# Designing a minibinder against Clostridium botulinum dUTP diphosphatase

A helical phenylalanine, neighbored by two valines, marked the binding site on the target, dUTP diphosphatase from Clostridium botulinum. A 69-residue minibinder was edited against this surface, one position at a time. All structures were computed, and each verdict came from a prediction about the interface, not a measurement of affinity.

Target sequence: MKFTEMFDMQKKLDERIEVKHENSINFNDKIVATLVELSEFSNEVRWFKKWSNKSASPKEVILEEGVDILHFLLSLGNDIAAKGNDEGVKLFDYTSCNCGDDLSNIYIYFVGEIIELFYKYNKFDSFVMNVQYYTVMSIYLHLMKSIGFNEKDIETAYYKKNEINHKRQDNNY

Starting binder: GLSKDEQVQVAKHAKMGGLRDDNLEESAKNALIAMGMLKPGEDPGSTEENGENFDDAVDVVRAYLDLTR

Structure prediction before any mutation:
Amino acid sequence: MKFTEMFDMQKKLDERIEVKHENSINFNDKIVATLVELSEFSNEVRWFKKWSNKSASPKEVILEEGVDILHFLLSLGNDIAAKGNDEGVKLFDYTSCNCGDDLSNIYIYFVGEIIELFYKYNKFDSFVMNVQYYTVMSIYLHLMKSIGFNEKDIETAYYKKNEINHKRQDNNY
Amino acid sequence: GLSKDEQVQVAKHAKMGGLRDDNLEESAKNALIAMGMLKPGEDPGSTEENGENFDDAVDVVRAYLDLTR
């Protein structure tokens, strides 16, 4: 799956928000935000809530939370590309990993690989960072596929959410 | 040879597959298989192109391991 257009769309939105609010969210805050959105996504899928009889949320709600994760992953990738002066992460053709079927194992692995972006960001060159980012994106695609979302679902939902986010900036929210 | 993209993919497959000092060639071969650049059970030296890709993949996984230790 190529994200090149979505990386550019996310960069424009991020720059617009930064100019309007005269403030930018740093790389470490984006890591925290990614982990928060992953937890919000997981709360809607509900696979681990064995103490509850409540069903998973509607697919549309789950997909929206999954796109919220993607927003921060794209923002992180733009930071990695800029820091390394290397547009590679924006051009790669990402493939899902073979990360198994257990959602708790996938979640724990994903969290660990997201945290590794934090540890590596200021210590390594673009090659090591690109490998780490590719790993994170591969797990994201595997997670979304495991929930039943294909590439078109993700793409369509991202474009819709990006349009909504731009309109919120127009209305000075 | 391997493109910049393919080098990152090789290292990613090797990393996720448990890359160590004692499995560099096996990790490189398995990465190329996962990428569809080598058939399962095919000798990496079977063609000039396969031999060049395998040599590059071994160099890539060695470099990644050395950088990240």
């Amino acid at each position: 799956m190529k994200f090149t257009e979505m990386f550019d769309m996310q960069k424009k939105l991020d720059e617009r928000i930064e100019v309007k609010h005269e403030n930018s969210i740093n790389f470490n805050d984006k890591i925290v935000a990614t982990l928060v959105e992953l937890s919000e996504f997981s709360n809607e899928v509900r696979w681990f809530k064995k103490w509850s009889n409540k069903s998973a949320s509607p697919k549309e709600v789950i997909l929206e939370e999954g796109v919220d994760i993607l927003h921060f992953l794209l923002s992180l990738g733009n930071d990695i590309a800029a820091k390394g002066n290397d547009e590679g992460v924006k051009l790669f053709d990402y493939t899902s990993c073979n990360c198994g079927d257990d959602l708790s194992n996938i979640y724990i692995y994903f969290v660990g690989e997201i945290i590794e972006l934090f540890y590596k960001y200021n210590k390594f060159d673009s090659f090591v960072m690109n490998v780490q980012y590719y790993t994170v994106m591969s797990i994201y695609l595997h997670l979304m596929k495991s929930i039943g979302f294909n590439e078109k679902d993700i793409e369509t939902a991202y474009y819709k959410k990006n349009e909504i986010n731009h309109k919120r900036q127009d209305n000075n929210y | 040879g391997l493109s910049k993209d393919e080098q990152v993919q090789v290292a990613k497959h090797a990393k996720m597959g448990g890359l160590r000092d004692d499995n560099l060639e096996e990790s490189a071969k398995n990465a190329l298989i996962a990428m569809g650049m080598l058939k399962p059970g095919e000798d990496p030296g079977s063609t000039e192109e396969n031999g060049e890709n395998f040599d590059d993949a071994v160099d890539v996984v060695r470099a990644y391991l050395d950088l990240t230790r």

In the starting model, the binder's first helix laid V8 and A11 against that phenylalanine, target F127, and the nearby V131. Binder K4 and K15 formed salt bridges with target D86 and E113. From the third helix, binder Y64, L67 and T68 met target V128, with Y64 also reaching F127 and V131. Each mutant was made from the running best and compared with it.

Mutant 1. K4E was predicted to be harmless, with no clear gain, and was not kept. In the binder's first helix, the salt bridge to target D86 gave way to a pairing of negative charges, while the glutamate picked up contact with target F92. The bridge appeared to contribute little, although the new contact might have offset its loss.

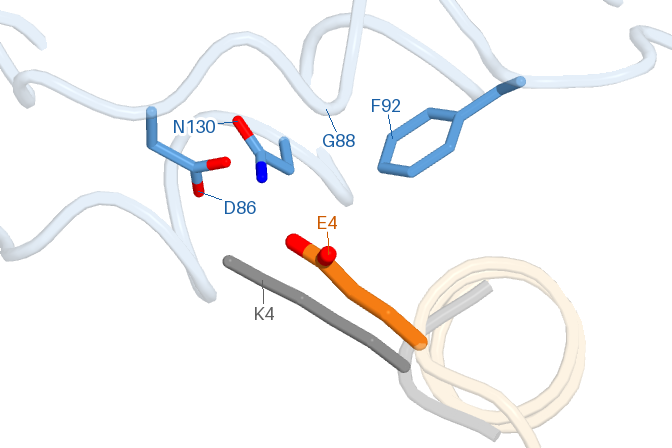
K4E beside target D86, F92 and N130, with the old side chain in gray, the new one in orange and target residues in blue. In every panel, a dashed line is a polar contact in that particular model; only those that persist from model to model count as bonds in the text.

Mutant 2. D5E was predicted to be helpful and became the running best. Like the aspartate, this first-helix glutamate rested against target F92, but it added a hydrogen bond to the backbone of target D93. Its extra methylene probably brought the carboxylate within reach of that loop. Binder Q9 also gained a hydrogen bond to target Y134.

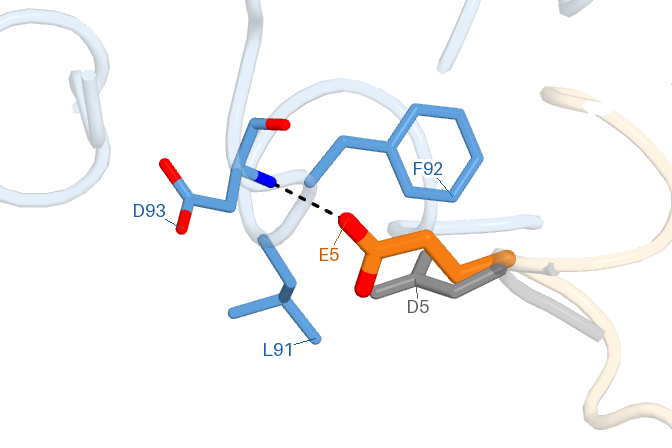
D5E with target L91, F92 and D93.

Mutant 3. Y64I was predicted to be very harmful and was discarded. The tyrosine had extended from the third helix to target F127 and V131, whereas the mutant could not be placed reliably on the target. A shorter, branched side chain presumably could not replace the broad face of the ring.

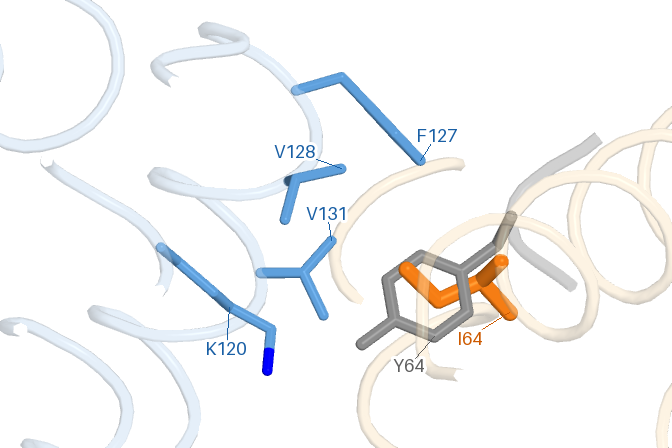
Y64I with target F127, V128 and V131.

Mutant 4. Y64V, too, was predicted to be severely harmful. With valine in place of the ring that had met target F127 and V131, the binding arrangement was again uncertain. Together, the substitutions suggested that hydrophobicity alone was insufficient here and that reach or aromatic shape mattered.

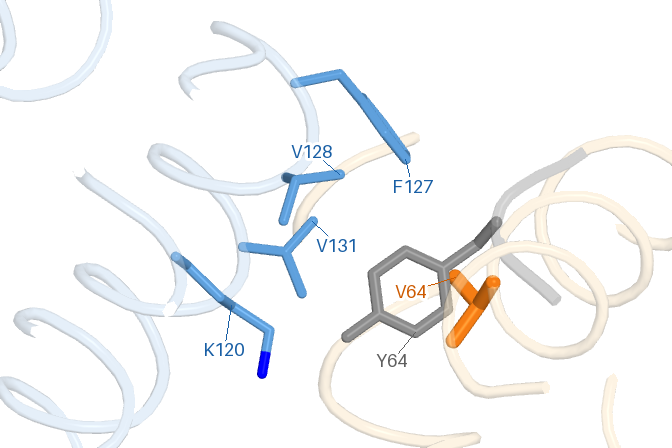
Y64V with target F127, V128 and V131.

Mutant 5. For E5M the prediction was harmful, so glutamate stayed. Methionine touched target L91 as well as F92 but lost the hydrogen bond to the D93 backbone. Binder K12 meanwhile exchanged its contact with target T135 for a hydrogen bond to S138. Considering aspartate, glutamate and methionine together, position 5 seemed to need both length and a good hydrogen-bond acceptor.

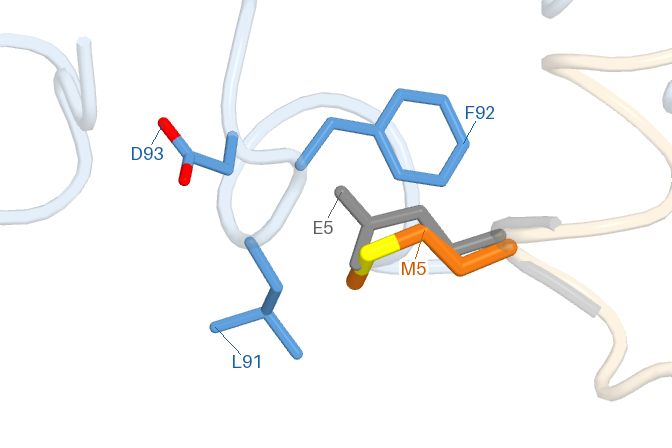
E5M with target L91, F92 and D93.

Mutant 6. A11W was predicted to do great harm and was dropped. The alanine's methyl group had fitted between the first helix and target F127 and V131, and with tryptophan no dependable model of the complex emerged. The indole was probably too large for such a close approach.

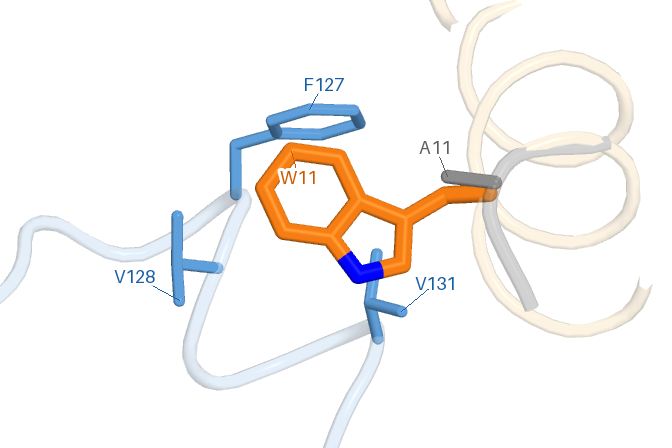
A11W, laid onto the earlier design's pose, with target F127, V128 and V131.

Mutant 7. L67V, in the third helix, was predicted to be harmful, and leucine was retained. Both side chains touched target V128, so the contacts did not explain the decline. The smaller valine may simply have covered less hydrophobic surface.

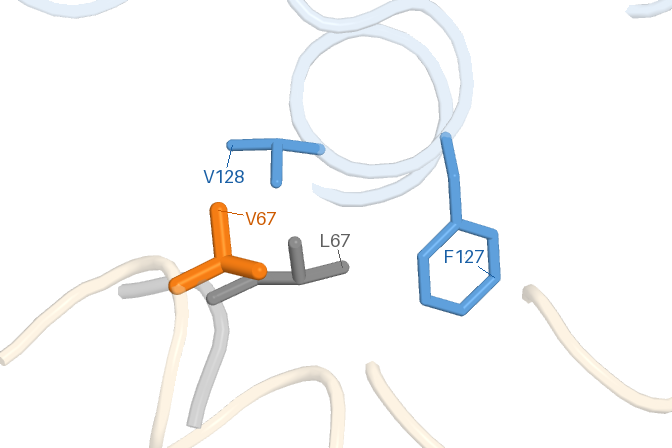
L67V with target F127 and V128.

Mutant 8. A strongly harmful effect was predicted for A11H. Where alanine had nestled against target F127 and V131, histidine left the binder without a trustworthy placement. This ring was smaller and more polar than tryptophan's, yet it also fared badly, which pointed to a shortage of room.

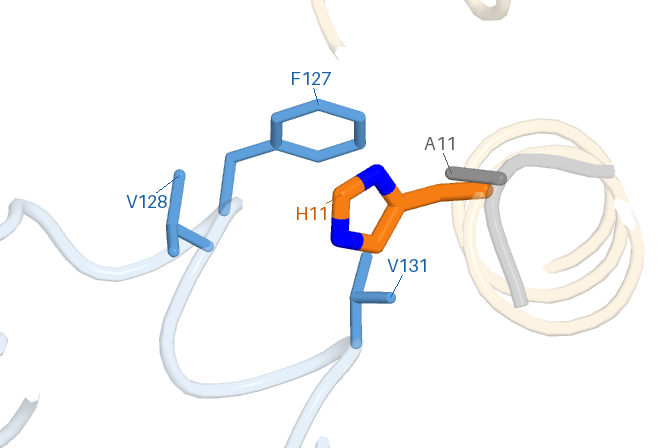
A11H, laid onto the earlier design's pose, with target F127, V128 and V131.

Mutant 9. V60S was predicted to be harmless, and the running best stood. Valine and serine alike only grazed target F127 from the third helix. With so little contact, exchanging a hydrophobic group for a polar one apparently mattered little.

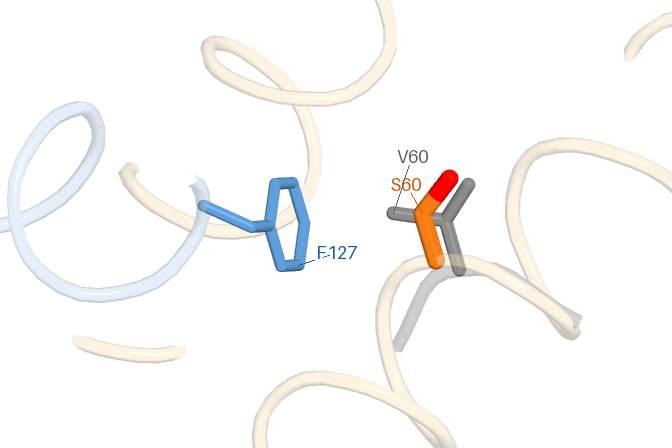
V60S with target F127.

Mutant 10. K15S was predicted to be highly harmful and was rejected. The first-helix lysine had formed a salt bridge with target E113, but serine made no lasting contact. Binder Q9 also lost its hydrogen bond to target Y134, and binder M16 lost touch with target C97 and T135. The long, positively charged side chain probably anchored this part of the helix.

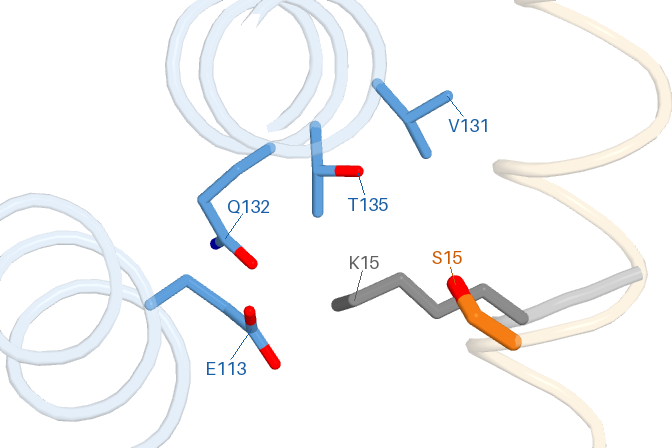
K15S with target E113, Q132 and T135.

Mutant 11. L67I made no appreciable difference: it was predicted to be harmless and was not adopted. Isoleucine met target F124 instead of V128, and binder A11 lost contact with target F127. Since isoleucine matched leucine in size and valine did not, position 67 seemed more sensitive to hydrophobic bulk than to branching.

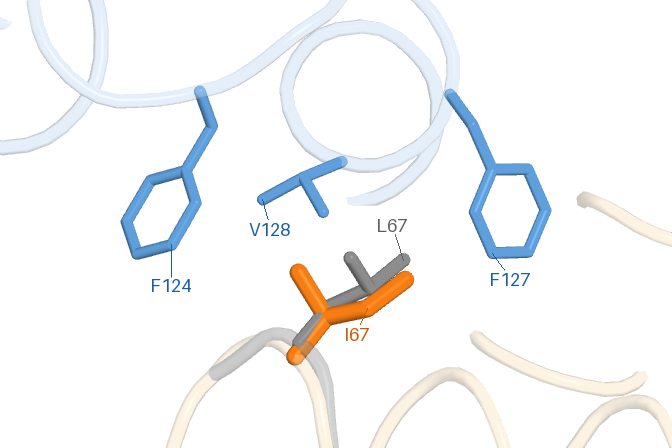
L67I with target F124, F127 and V128.

Mutant 12. K12Y was predicted to be helpful, and it joined D5E in the running best. Tyrosine preserved the lysine's contacts from the first helix to target Y134 and T135, and it also lay against S138 and hydrogen-bonded to it. A rigid ring plausibly suited this partly aromatic, partly polar patch better than a flexible, charged chain. Binder K15 gained hydrogen bonds to target Q132 and T135, while the Q9 hydrogen bond and M16's contacts with target C97 and T135 disappeared. The same losses had accompanied K15S, suggesting that its decline owed more to the missing lysine itself.

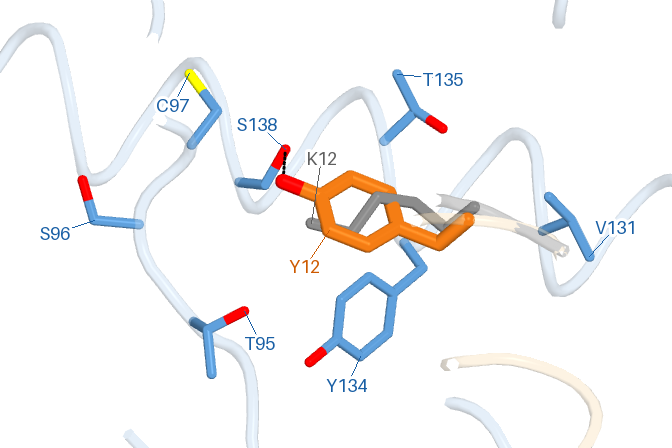
K12Y with target Y134, T135 and S138.

Mutant 13. V8Y was predicted to be very harmful, so valine remained. It had sat in the first helix among target F92, F127, N130, V131 and Y134. Tyrosine formed hydrogen bonds to D86 and N130 but gave up V131 and Y134, and binder K15 lost its hydrogen bonds to target Q132 and T135. The larger residue likely disturbed a snug fit that new polar contacts could not replace.

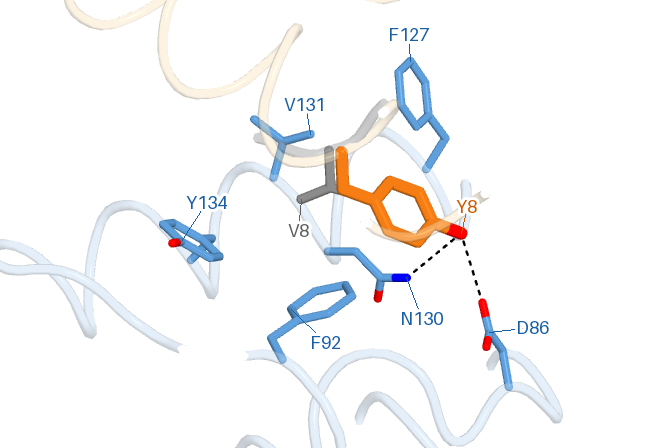
V8Y with target D86, F92, F127, N130, V131 and Y134.

Mutant 14. The prediction for Y12H was harmless, and tyrosine was kept. Histidine still lay against target Y134 and T135, hydrogen-bonding to T135 instead of S138, and binder Q9 regained its hydrogen bond to Y134. A polar aromatic ring therefore seemed to matter more than the particular bond to S138.

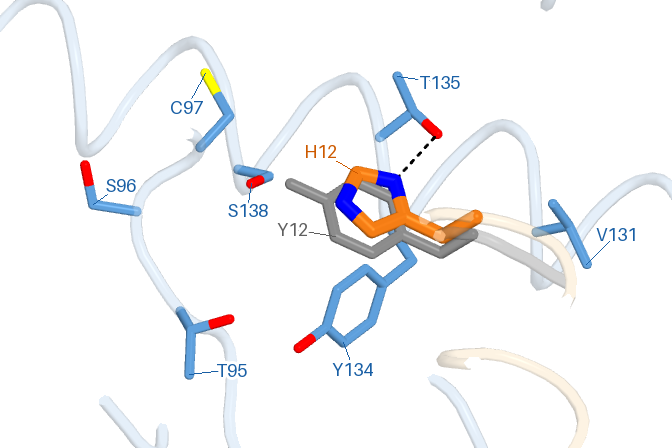
Y12H with target Y134, T135 and S138.

Mutant 15. K4E, now tried alongside D5E and K12Y, was again predicted to be harmless and was left out. The salt bridge to target D86 once more became a meeting of like charges, this time without an F92 contact to compensate. That strengthened the inference that the bridge was dispensable.

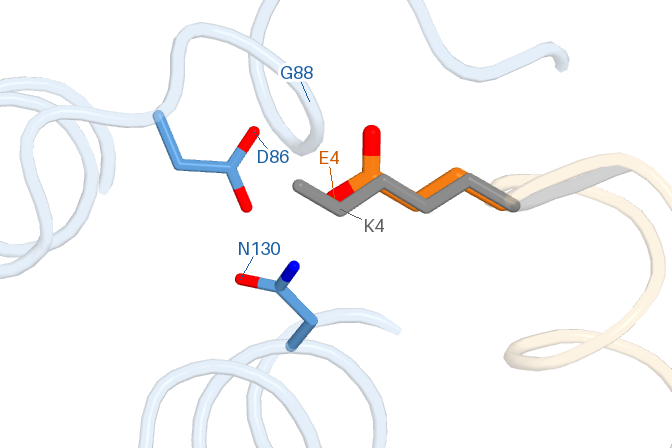
K4E with target D86, G88 and N130.

Mutant 16. Q9R was predicted to be harmless but brought no advantage, leaving the running best unchanged. Arginine leaned from the first helix against target Y134, as glutamine had, and its positive charge found no partner. Either long polar side chain apparently served.

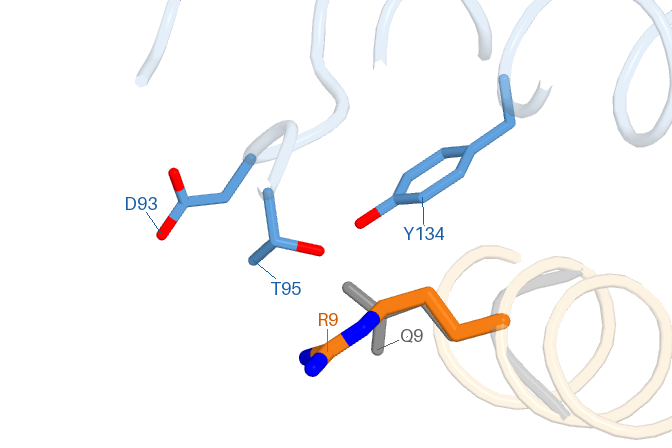
Q9R with target D93, T95 and Y134.

The best design overall carried D5E/K12Y. It was predicted to be far better than the starting binder, and its interface was modelled with confidence.

Final binder: GLSKEEQVQVAYHAKMGGLRDDNLEESAKNALIAMGMLKPGEDPGSTEENGENFDDAVDVVRAYLDLTR

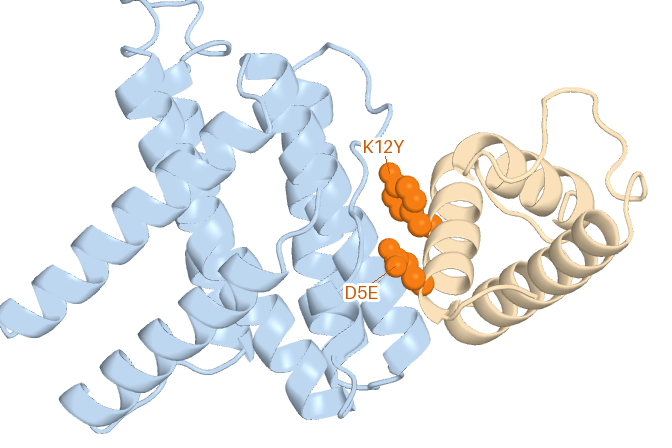
The whole final complex, with the target in pale blue, the binder in pale orange and the side chains changed by D5E/K12Y as orange spheres.

Against this target, the predictions favored a close hydrophobic fit around F127 and V131, supplied by compact binder residues V8 and A11 and the aromatic Y64, with a leucine-sized side chain at position 67. Around that core, they favored glutamate at binder position 5 to reach the target D93 backbone, a polar aromatic ring at 12 against target Y134 and T135, and lysine at 15 to pair with target E113. Binder positions 4, 9 and 60 tolerated the substitutions tried. The changes to avoid were large rings at 8 or 11, short branched residues at 64, a smaller side chain at 67, and removal of the charged side chains at 5 or 15.